Mutating a nanobody against a DMP19 C-terminal domain-containing protein

Target, a Bacillota DNA mimic protein DMP19 C-terminal domain-containing protein (possibly just one domain of it): MSFIDEVLSNISVMSANDVIQSMSRIYDEPVDRDALSAYPQFIQDIIWIIDMDTELAMNGIGGLLENSTGRYADKMIDALRHISADKEAETLAQIYQIYQSDLDSEKIDELAGSLYLYIDFDIWPLLEAYVEAEKERYEASK

Starting nanobody: QVQLQESGGGLVQAGGSLRLSCAASGNILGSFIMGWYRQAPGKEREFVAAILSESNTRYADSVKGRFTISRDNAKNTVYLQMNSLKPEDTAVYYCASLLRGYWGQGTQVTVSS

Here is the predicted structure of the unmutated complex.
Amino acid sequence: MSFIDEVLSNISVMSANDVIQSMSRIYDEPVDRDALSAYPQFIQDIIWIIDMDTELAMNGIGGLLENSTGRYADKMIDALRHISADKEAETLAQIYQIYQSDLDSEKIDELAGSLYLYIDFDIWPLLEAYVEAEKERYEASK
Amino acid sequence: QVQLQESGGGLVQAGGSLRLSCAASGNILGSFIMGWYRQAPGKEREFVAAILSESNTRYADSVKGRFTISRDNAKNTVYLQMNSLKPEDTAVYYCASLLRGYWGQGTQVTVSS
């Protein structure tokens, strides 16, 4: 049993903020990223966004593409779309396509400017609103 | 609601040290990801350090080896120990929660040559 199962069993008494913050436990209580598909989509999306943001902040776009996070680029792109960050999702998709073609690293750096979440993009309101809605839908489906 | 309050800034000579604190209150669950950011006049806010877990910390290249982030969960407080300070470290330092959902108001660090 993972900490995610614990969160899901208690979700009715947790705010969206509480749910989002609790997913940071993945760095103390690891869950295999390939196993995340067993959980509701909004849970997966929180974790992909945390991983993306963390890697970007620490190692930049080069790290995001070259480190283990690069294997999950499609998941991160989808997570951005799910929270209605469509411009950022498209930008990341373009970057990944250029990277796979081994073309034009200067274009990658230029595009990456809008993805540094603490500078040009405030992801928190989008993620919190998404999680609030999805949490309610999850609870209603039970 | 989460509230973050920085302290420990001030004026220090180059080569000196400062320790910044970020006290967190409100609905913060156990272990949590926190970070330090800074903004110098005329520049964009930039990442400085993050603590992902007790054993998992990350640093901007410009501060590696000089700065240390740590956490005291009993006090809900995150620290930034800054050693070997340079004039280029002069900035307002901010702490921020996971995904910058909450920010402190900032503390000024001024490093004189």

The site is mostly helical, running across target I20 to D28, I49 to M58 and a loop and helix from L117 to L127. At the start, nanobody I33 rests on target S24 and Y27, L52 on Y27, T54 and M58, R58 on M58, and L99 on D53 and W124. From the framework, Y37 meets target Y118, and F47 meets A57 and M58.

Mutations are always in the nanobody, numbered sequentially rather than by an antibody scheme. All structures, and every call on whether binding rises, falls or holds, are computed rather than measured.

1. A50Y/L98F/L99I/R100L. A50 in CDR2 grazes target M58. In CDR3, L98 has no steady contact, L99 lies against target D53 and W124, and R100 brushes L117 and W124. The set yields a binder predicted to grip the target far less firmly than the starting design, which remains the running best. The model cannot place it with confidence, and no single mutation can be blamed.

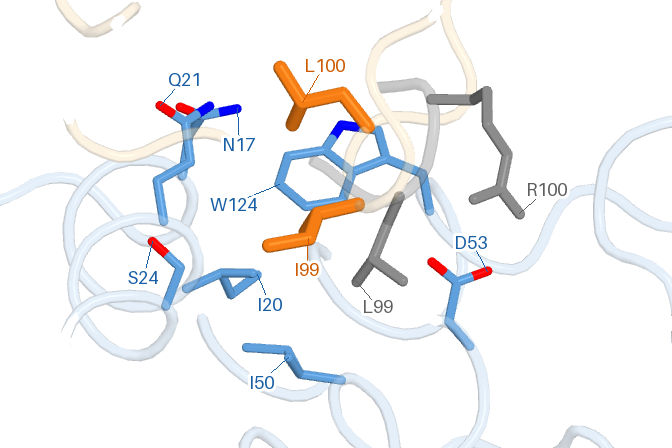
L99I/R100L near target I50, D53 and W124, with old side chains gray, new ones orange and target residues blue. The close-ups each come from a single predicted structure, whose polar contacts are dashed; the text goes by what most predictions agree on, which may be fewer bonds.

2. I33V. This CDR1 isoleucine sits against target S24 and Y27. With valine, the binder may well bind less avidly, by prediction, so I33 stays. V33 loses Y27 and only skims S24, which suggests it is too short to reach the target properly.

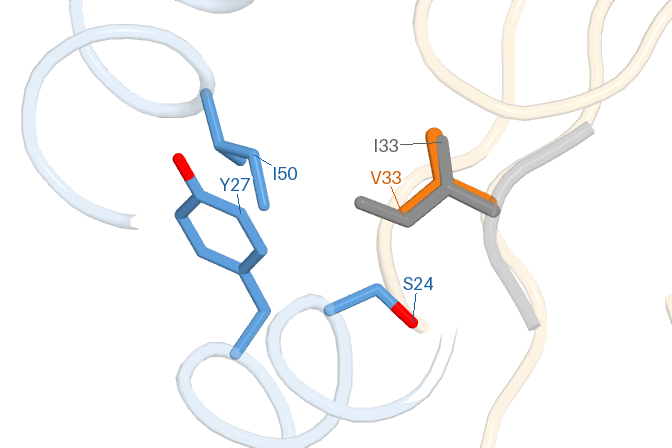
I33V beside target S24, Y27 and I50.

3. L29F/S53G/S55R/L98F. L29 in CDR1 brushes target Q21, S53 in CDR2 brushes Y27 and D28, and neither S55 nor L98 has a steady partner. Against the running best, the prediction is stronger binding, and all four carry forward. F98 now covers target T54, A57 and M58, a largely nonpolar patch that suits an aromatic ring. F29 makes no lasting contact, while G53 and R55 graze target D28. Elsewhere, nanobody F32 gains target W124, and the nanobody's E54 backbone hydrogen-bonds to target D28. F98 is a plausible contributor, but its share isn't isolated.

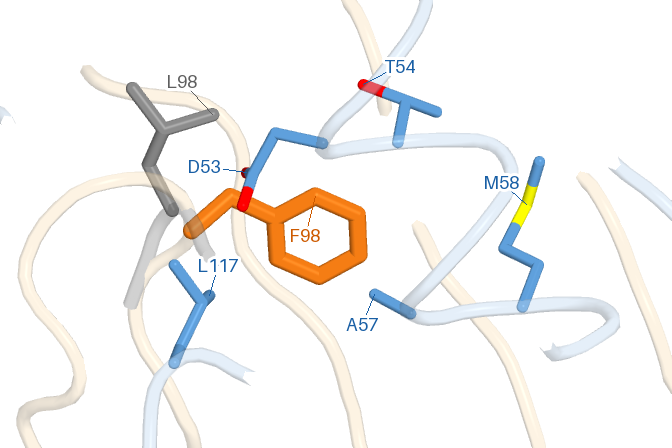
L98F by target T54, A57 and M58, with the old binder overlaid on the new pose.

4. R58K. The CDR2 arginine leans on target M58. Lysine yields a binder expected to grip less firmly than the running best, so arginine is kept. K58 has the same charge and still touches M58, so the contacts don't explain the loss. Perhaps the broad, flat guanidinium group covers the methionine better.

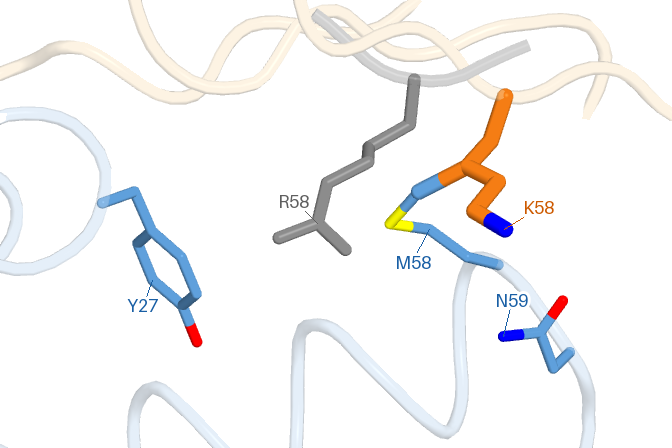
R58K among target Y27, M58 and N59.

5. R100T. In the running best, R100 lies against target W124. With threonine, the binder is predicted to bind about as before, and the mutation isn't adopted. T100 also reaches W124, so this contact seems to need neither a long side chain nor a positive charge.

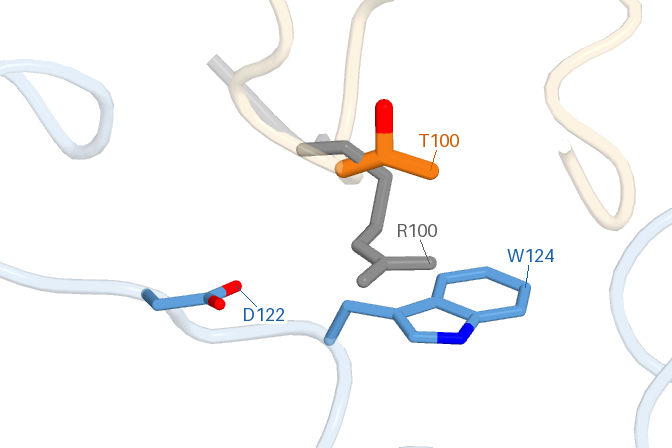
R100T next to target D122 and W124.

6. R100K. The same arginine on target W124 becomes lysine. Compared with the running best, the computed result is roughly equivalent, and R100 stays. K100 keeps the tryptophan contact, again suggesting a tolerant position.

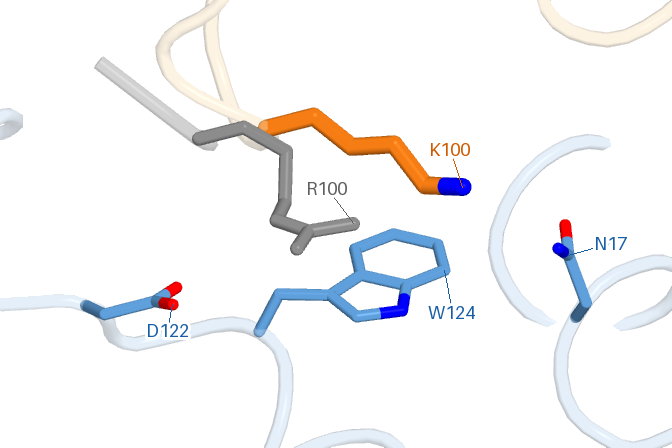
R100K with target N17, D122 and W124.

7. N56L. This CDR2 asparagine hydrogen-bonds to the backbone of target Y27. Leucine gives a binder with a weaker predicted grip than the running best and is dropped. L56 has no steady contact, and the pose shifts. Nanobody F32 trades target W124 for S24, I33 leaves S24 and Y27 for T54, and R58 finds a hydrogen bond to the target M58 backbone. Leucine's side chain cannot hydrogen-bond, so a polar anchor has probably been lost.

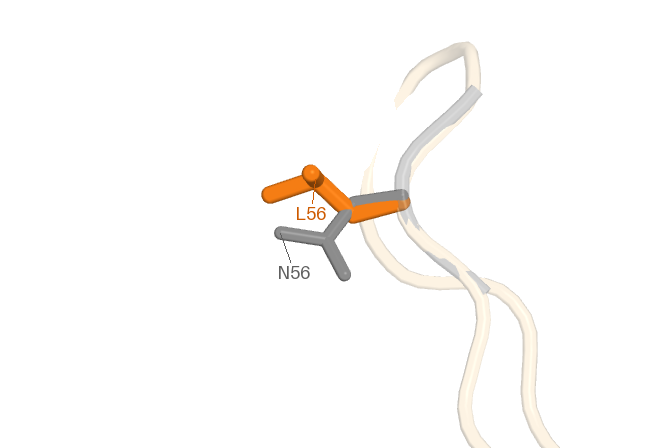
N56L, with the old binder overlaid on the new pose and no target residue near enough to draw.

8. L99G. L99 nestles against target D53, I123 and W124, and its backbone hydrogen-bonds to D53. With glycine, the binder is expected to bind far less avidly, so leucine stays. No reliable pose emerges. Glycine likely empties a hydrophobic contact and loosens the backbone that makes the hydrogen bond.

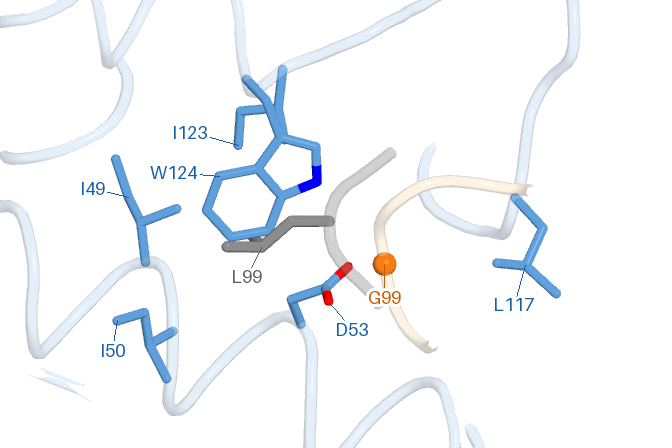
L99G amid target D53, I123 and W124.

9. S31L. This CDR1 serine only grazes target Q21. Leucine versus the running best comes out stronger in the prediction and is carried forward. L31 has no steady target contact, so direct contacts don't account for the gain. An effect on the shape of CDR1 is one possibility.

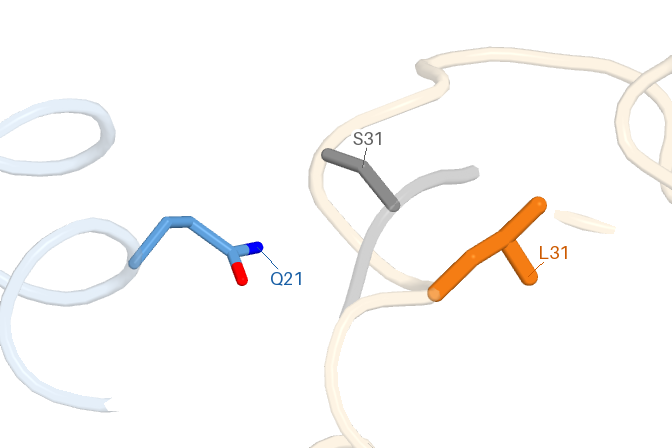
S31L near target Q21.

10. L52F. L52 in CDR2 rests on target Y27 and T54. Phenylalanine yields a binder modelled to grip far less firmly than the running best, and it is discarded. F52 keeps both partners and adds target M58, so touching more isn't enough. The ring may be too bulky for the space.

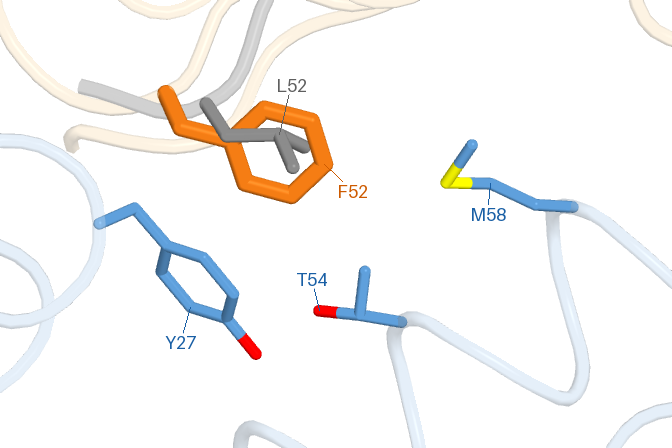
L52F by target Y27, T54 and M58.

11. N56I. Here N56 both lies against target Y27 and hydrogen-bonds to its backbone. With isoleucine, the prediction is far less avid binding, so N56 stays. I56 meets target M58 instead, and the pose moves, bringing nanobody F98 onto target Q21 and S24. Nanobody F32 loses target Q21, F47 loses M58, and E54 loses its backbone bond to D28. As with leucine, a nonpolar side chain seems unable to hold CDR2 in place.

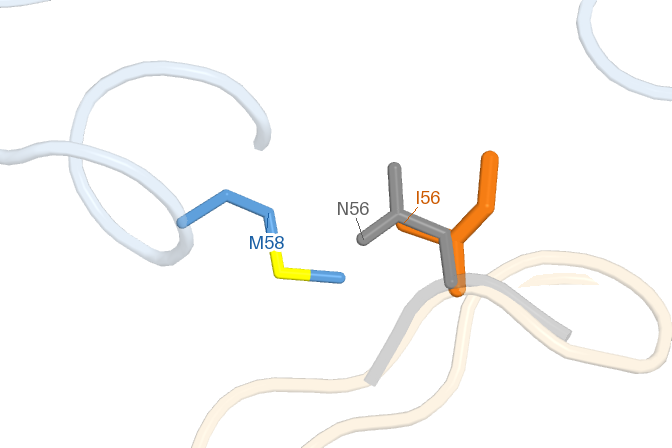
N56I near target M58, with the old binder overlaid on the new pose.

12. L52V. The leucine on target Y27 and T54 becomes valine. Against the running best, predicted binding is far weaker, and L52 is retained. The model finds no dependable pose. With both a larger and a smaller hydrophobe faring badly, the position appears to need leucine's particular size and shape.

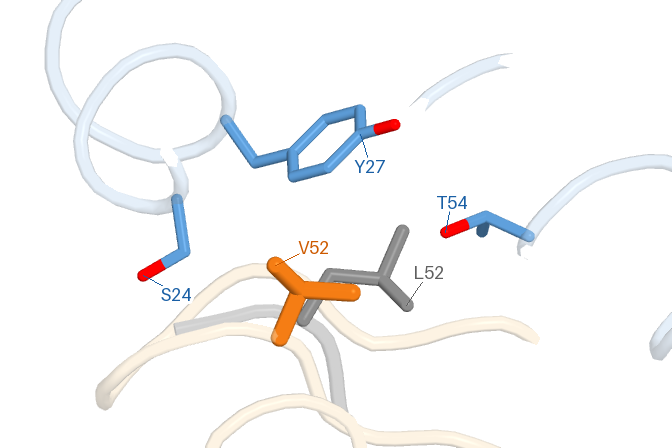
L52V near target S24, Y27 and T54, with the variant overlaid on the earlier design's pose.

13. G30L/F32T/L52T/F98Y. In CDR1, G30 skims target Q21, and F32 contacts Q21, S24 and I50. L52 sits on target Y27 and T54, and F98 on T54, A57 and M58. The combination yields a binder expected to grip far less firmly than the running best, and none of it is kept. Its placement is uncertain. Making three hydrophobic contact residues more polar could be the cause, though the effects can't be separated.

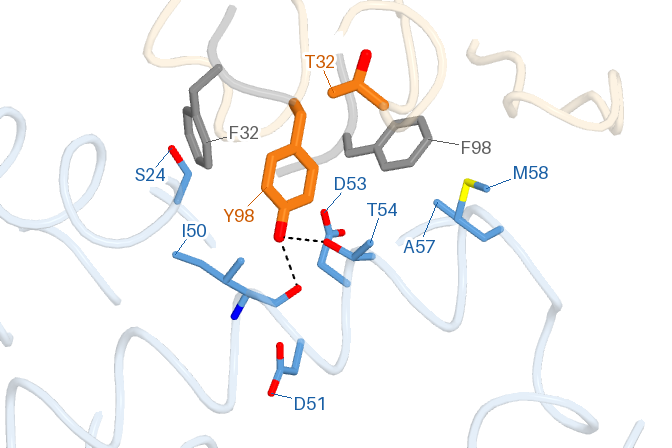
F98Y/F32T with target S24, I50, T54, A57 and M58.

14. N56S. Again the starting point is the asparagine that touches target Y27 and bonds to its backbone. With serine, the binder may well bind more avidly, according to the model, and this becomes the running best. S56 preserves both Y27 interactions and adds hydrogen bonds to target D28 from its side chain and backbone. A small hydroxyl side chain probably lets the loop settle close to the carboxylate.

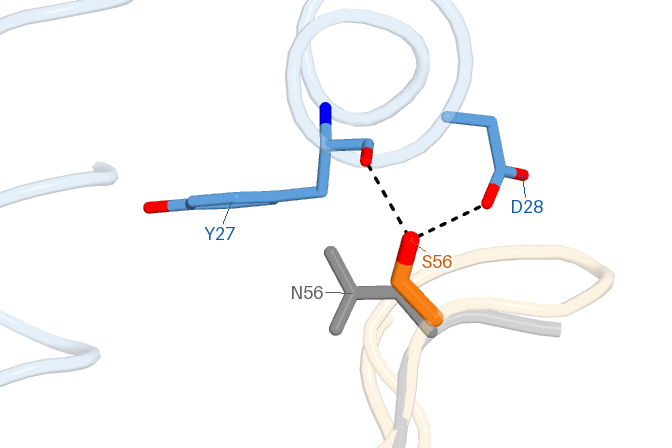
N56S beside target Y27 and D28.

15. L52F. The mutation is now made with S56 present, where L52 rests on target Y27. Versus the running best, it is predicted to be far weaker, so leucine stays. F52 contacts target Y27, T54 and M58, and the pose shifts, which again fits a ring too large for its spot.

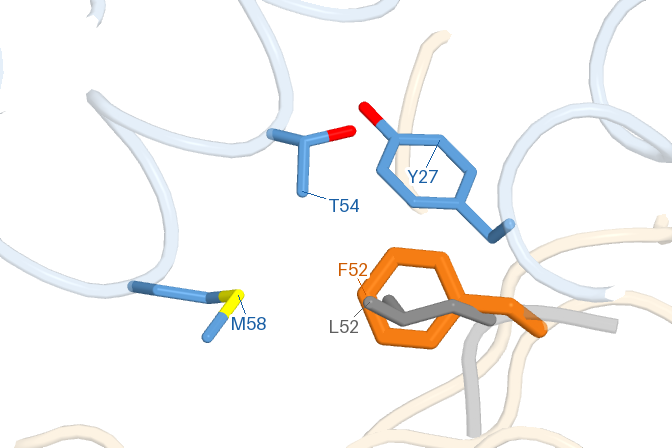
L52F in the S56 background, by target Y27, T54 and M58.

16. F32L/I33F/S56H/R58V. F32 touches target Q21 and W124, I33 touches S24 and Y27, S56 hydrogen-bonds to Y27 and D28, and R58 leans on M58. Together these yield a binder computed to grip less firmly than the running best, which stands. L32 swaps target W124 for S24, F33 adds I50, and V58 still meets M58. H56 keeps its packing on target Y27 and its backbone bond to D28 but lacks serine's side-chain bonds. Those losses, or that of W124, may matter, but neither is tested alone here.

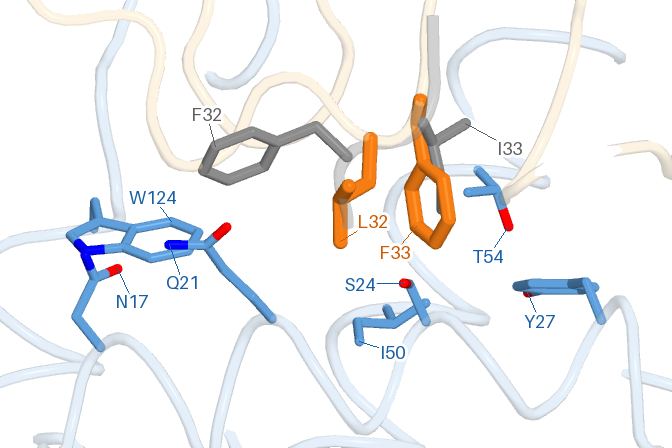
I33F/F32L among target Q21, S24, Y27, I50 and W124.

17. G53R. This CDR2 glycine makes only glancing contact with target D28. With arginine, the binder is predicted to bind far less avidly, so glycine remains. No trustworthy pose results, despite the nearby negative charge. The loop may lack room for a large side chain, or may benefit from glycine's backbone freedom.

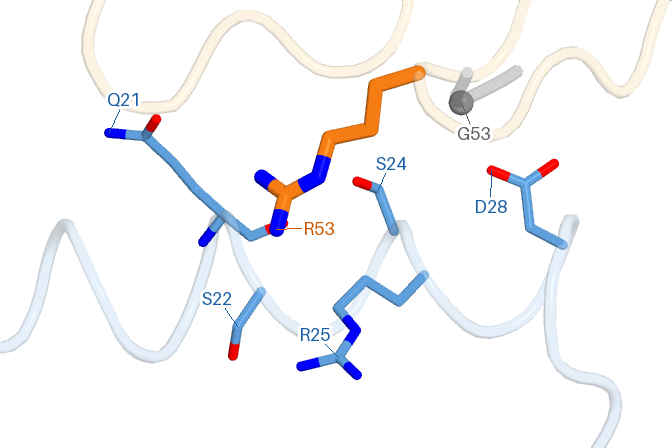
G53R near target S24, R25 and D28, with the variant overlaid on the earlier design's pose.

18. I33Q. I33 still lies against target S24 and Y27. Glutamine versus the running best is stronger by prediction, and it is kept. Q33 gives up that packing for a hydrogen bond to target T54. It has the reach that valine lacks, and its amide suits a threonine hydroxyl, which likely explains the gain.

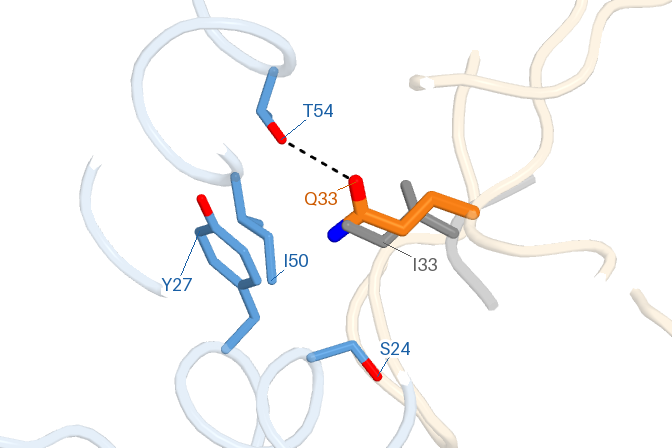
I33Q with target S24, Y27, I50 and T54.

The best design overall carries L29F/S31L/I33Q/S53G/S55R/N56S/L98F. It is predicted to bind far more strongly than the start, with a confidently modelled interface.

Final nanobody: QVQLQESGGGLVQAGGSLRLSCAASGNIFGLFQMGWYRQAPGKEREFVAAILGERSTRYADSVKGRFTISRDNAKNTVYLQMNSLKPEDTAVYYCASFLRGYWGQGTQVTVSS

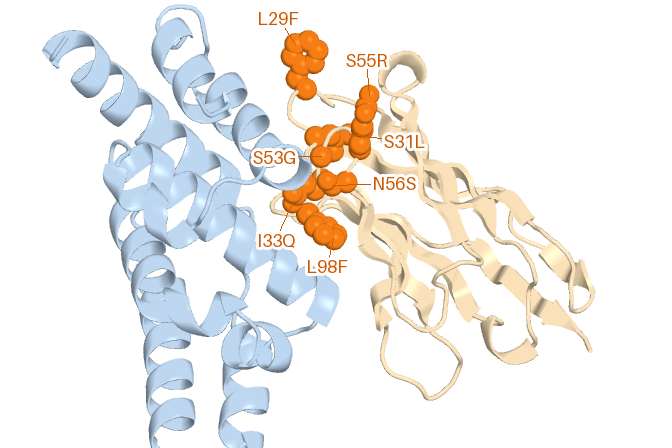
The final complex, with the target pale blue, the binder pale orange and side chains that differ from the start as orange spheres.

For this target, the predictions favor well-fitted hydrophobic contacts backed by specific hydrogen bonds. Nanobody L52 fits against target Y27 and T54, and L99 against D53, I123 and W124, with a backbone bond to D53. F32 spans target Q21, S24, I50 and W124, and F98 covers A57, though neither ring was tested alone. Target M58 is met by nanobody F47 and R58, where arginine is preferred to lysine, and framework Y37 bonds to the target A57 backbone.

On the polar side, the predictions favor glutamine at nanobody position 33 for target T54 and serine at 56 for the target Y27 backbone and D28. The backbones of nanobody E54 and R55 also bond to target D28. Leucine at 31 helps for unclear reasons, and position 100 accepts arginine, lysine or threonine. The changes to avoid are a larger or smaller hydrophobe at 52, a nonpolar side chain at 56, valine at 33, arginine at 53 and glycine at 99.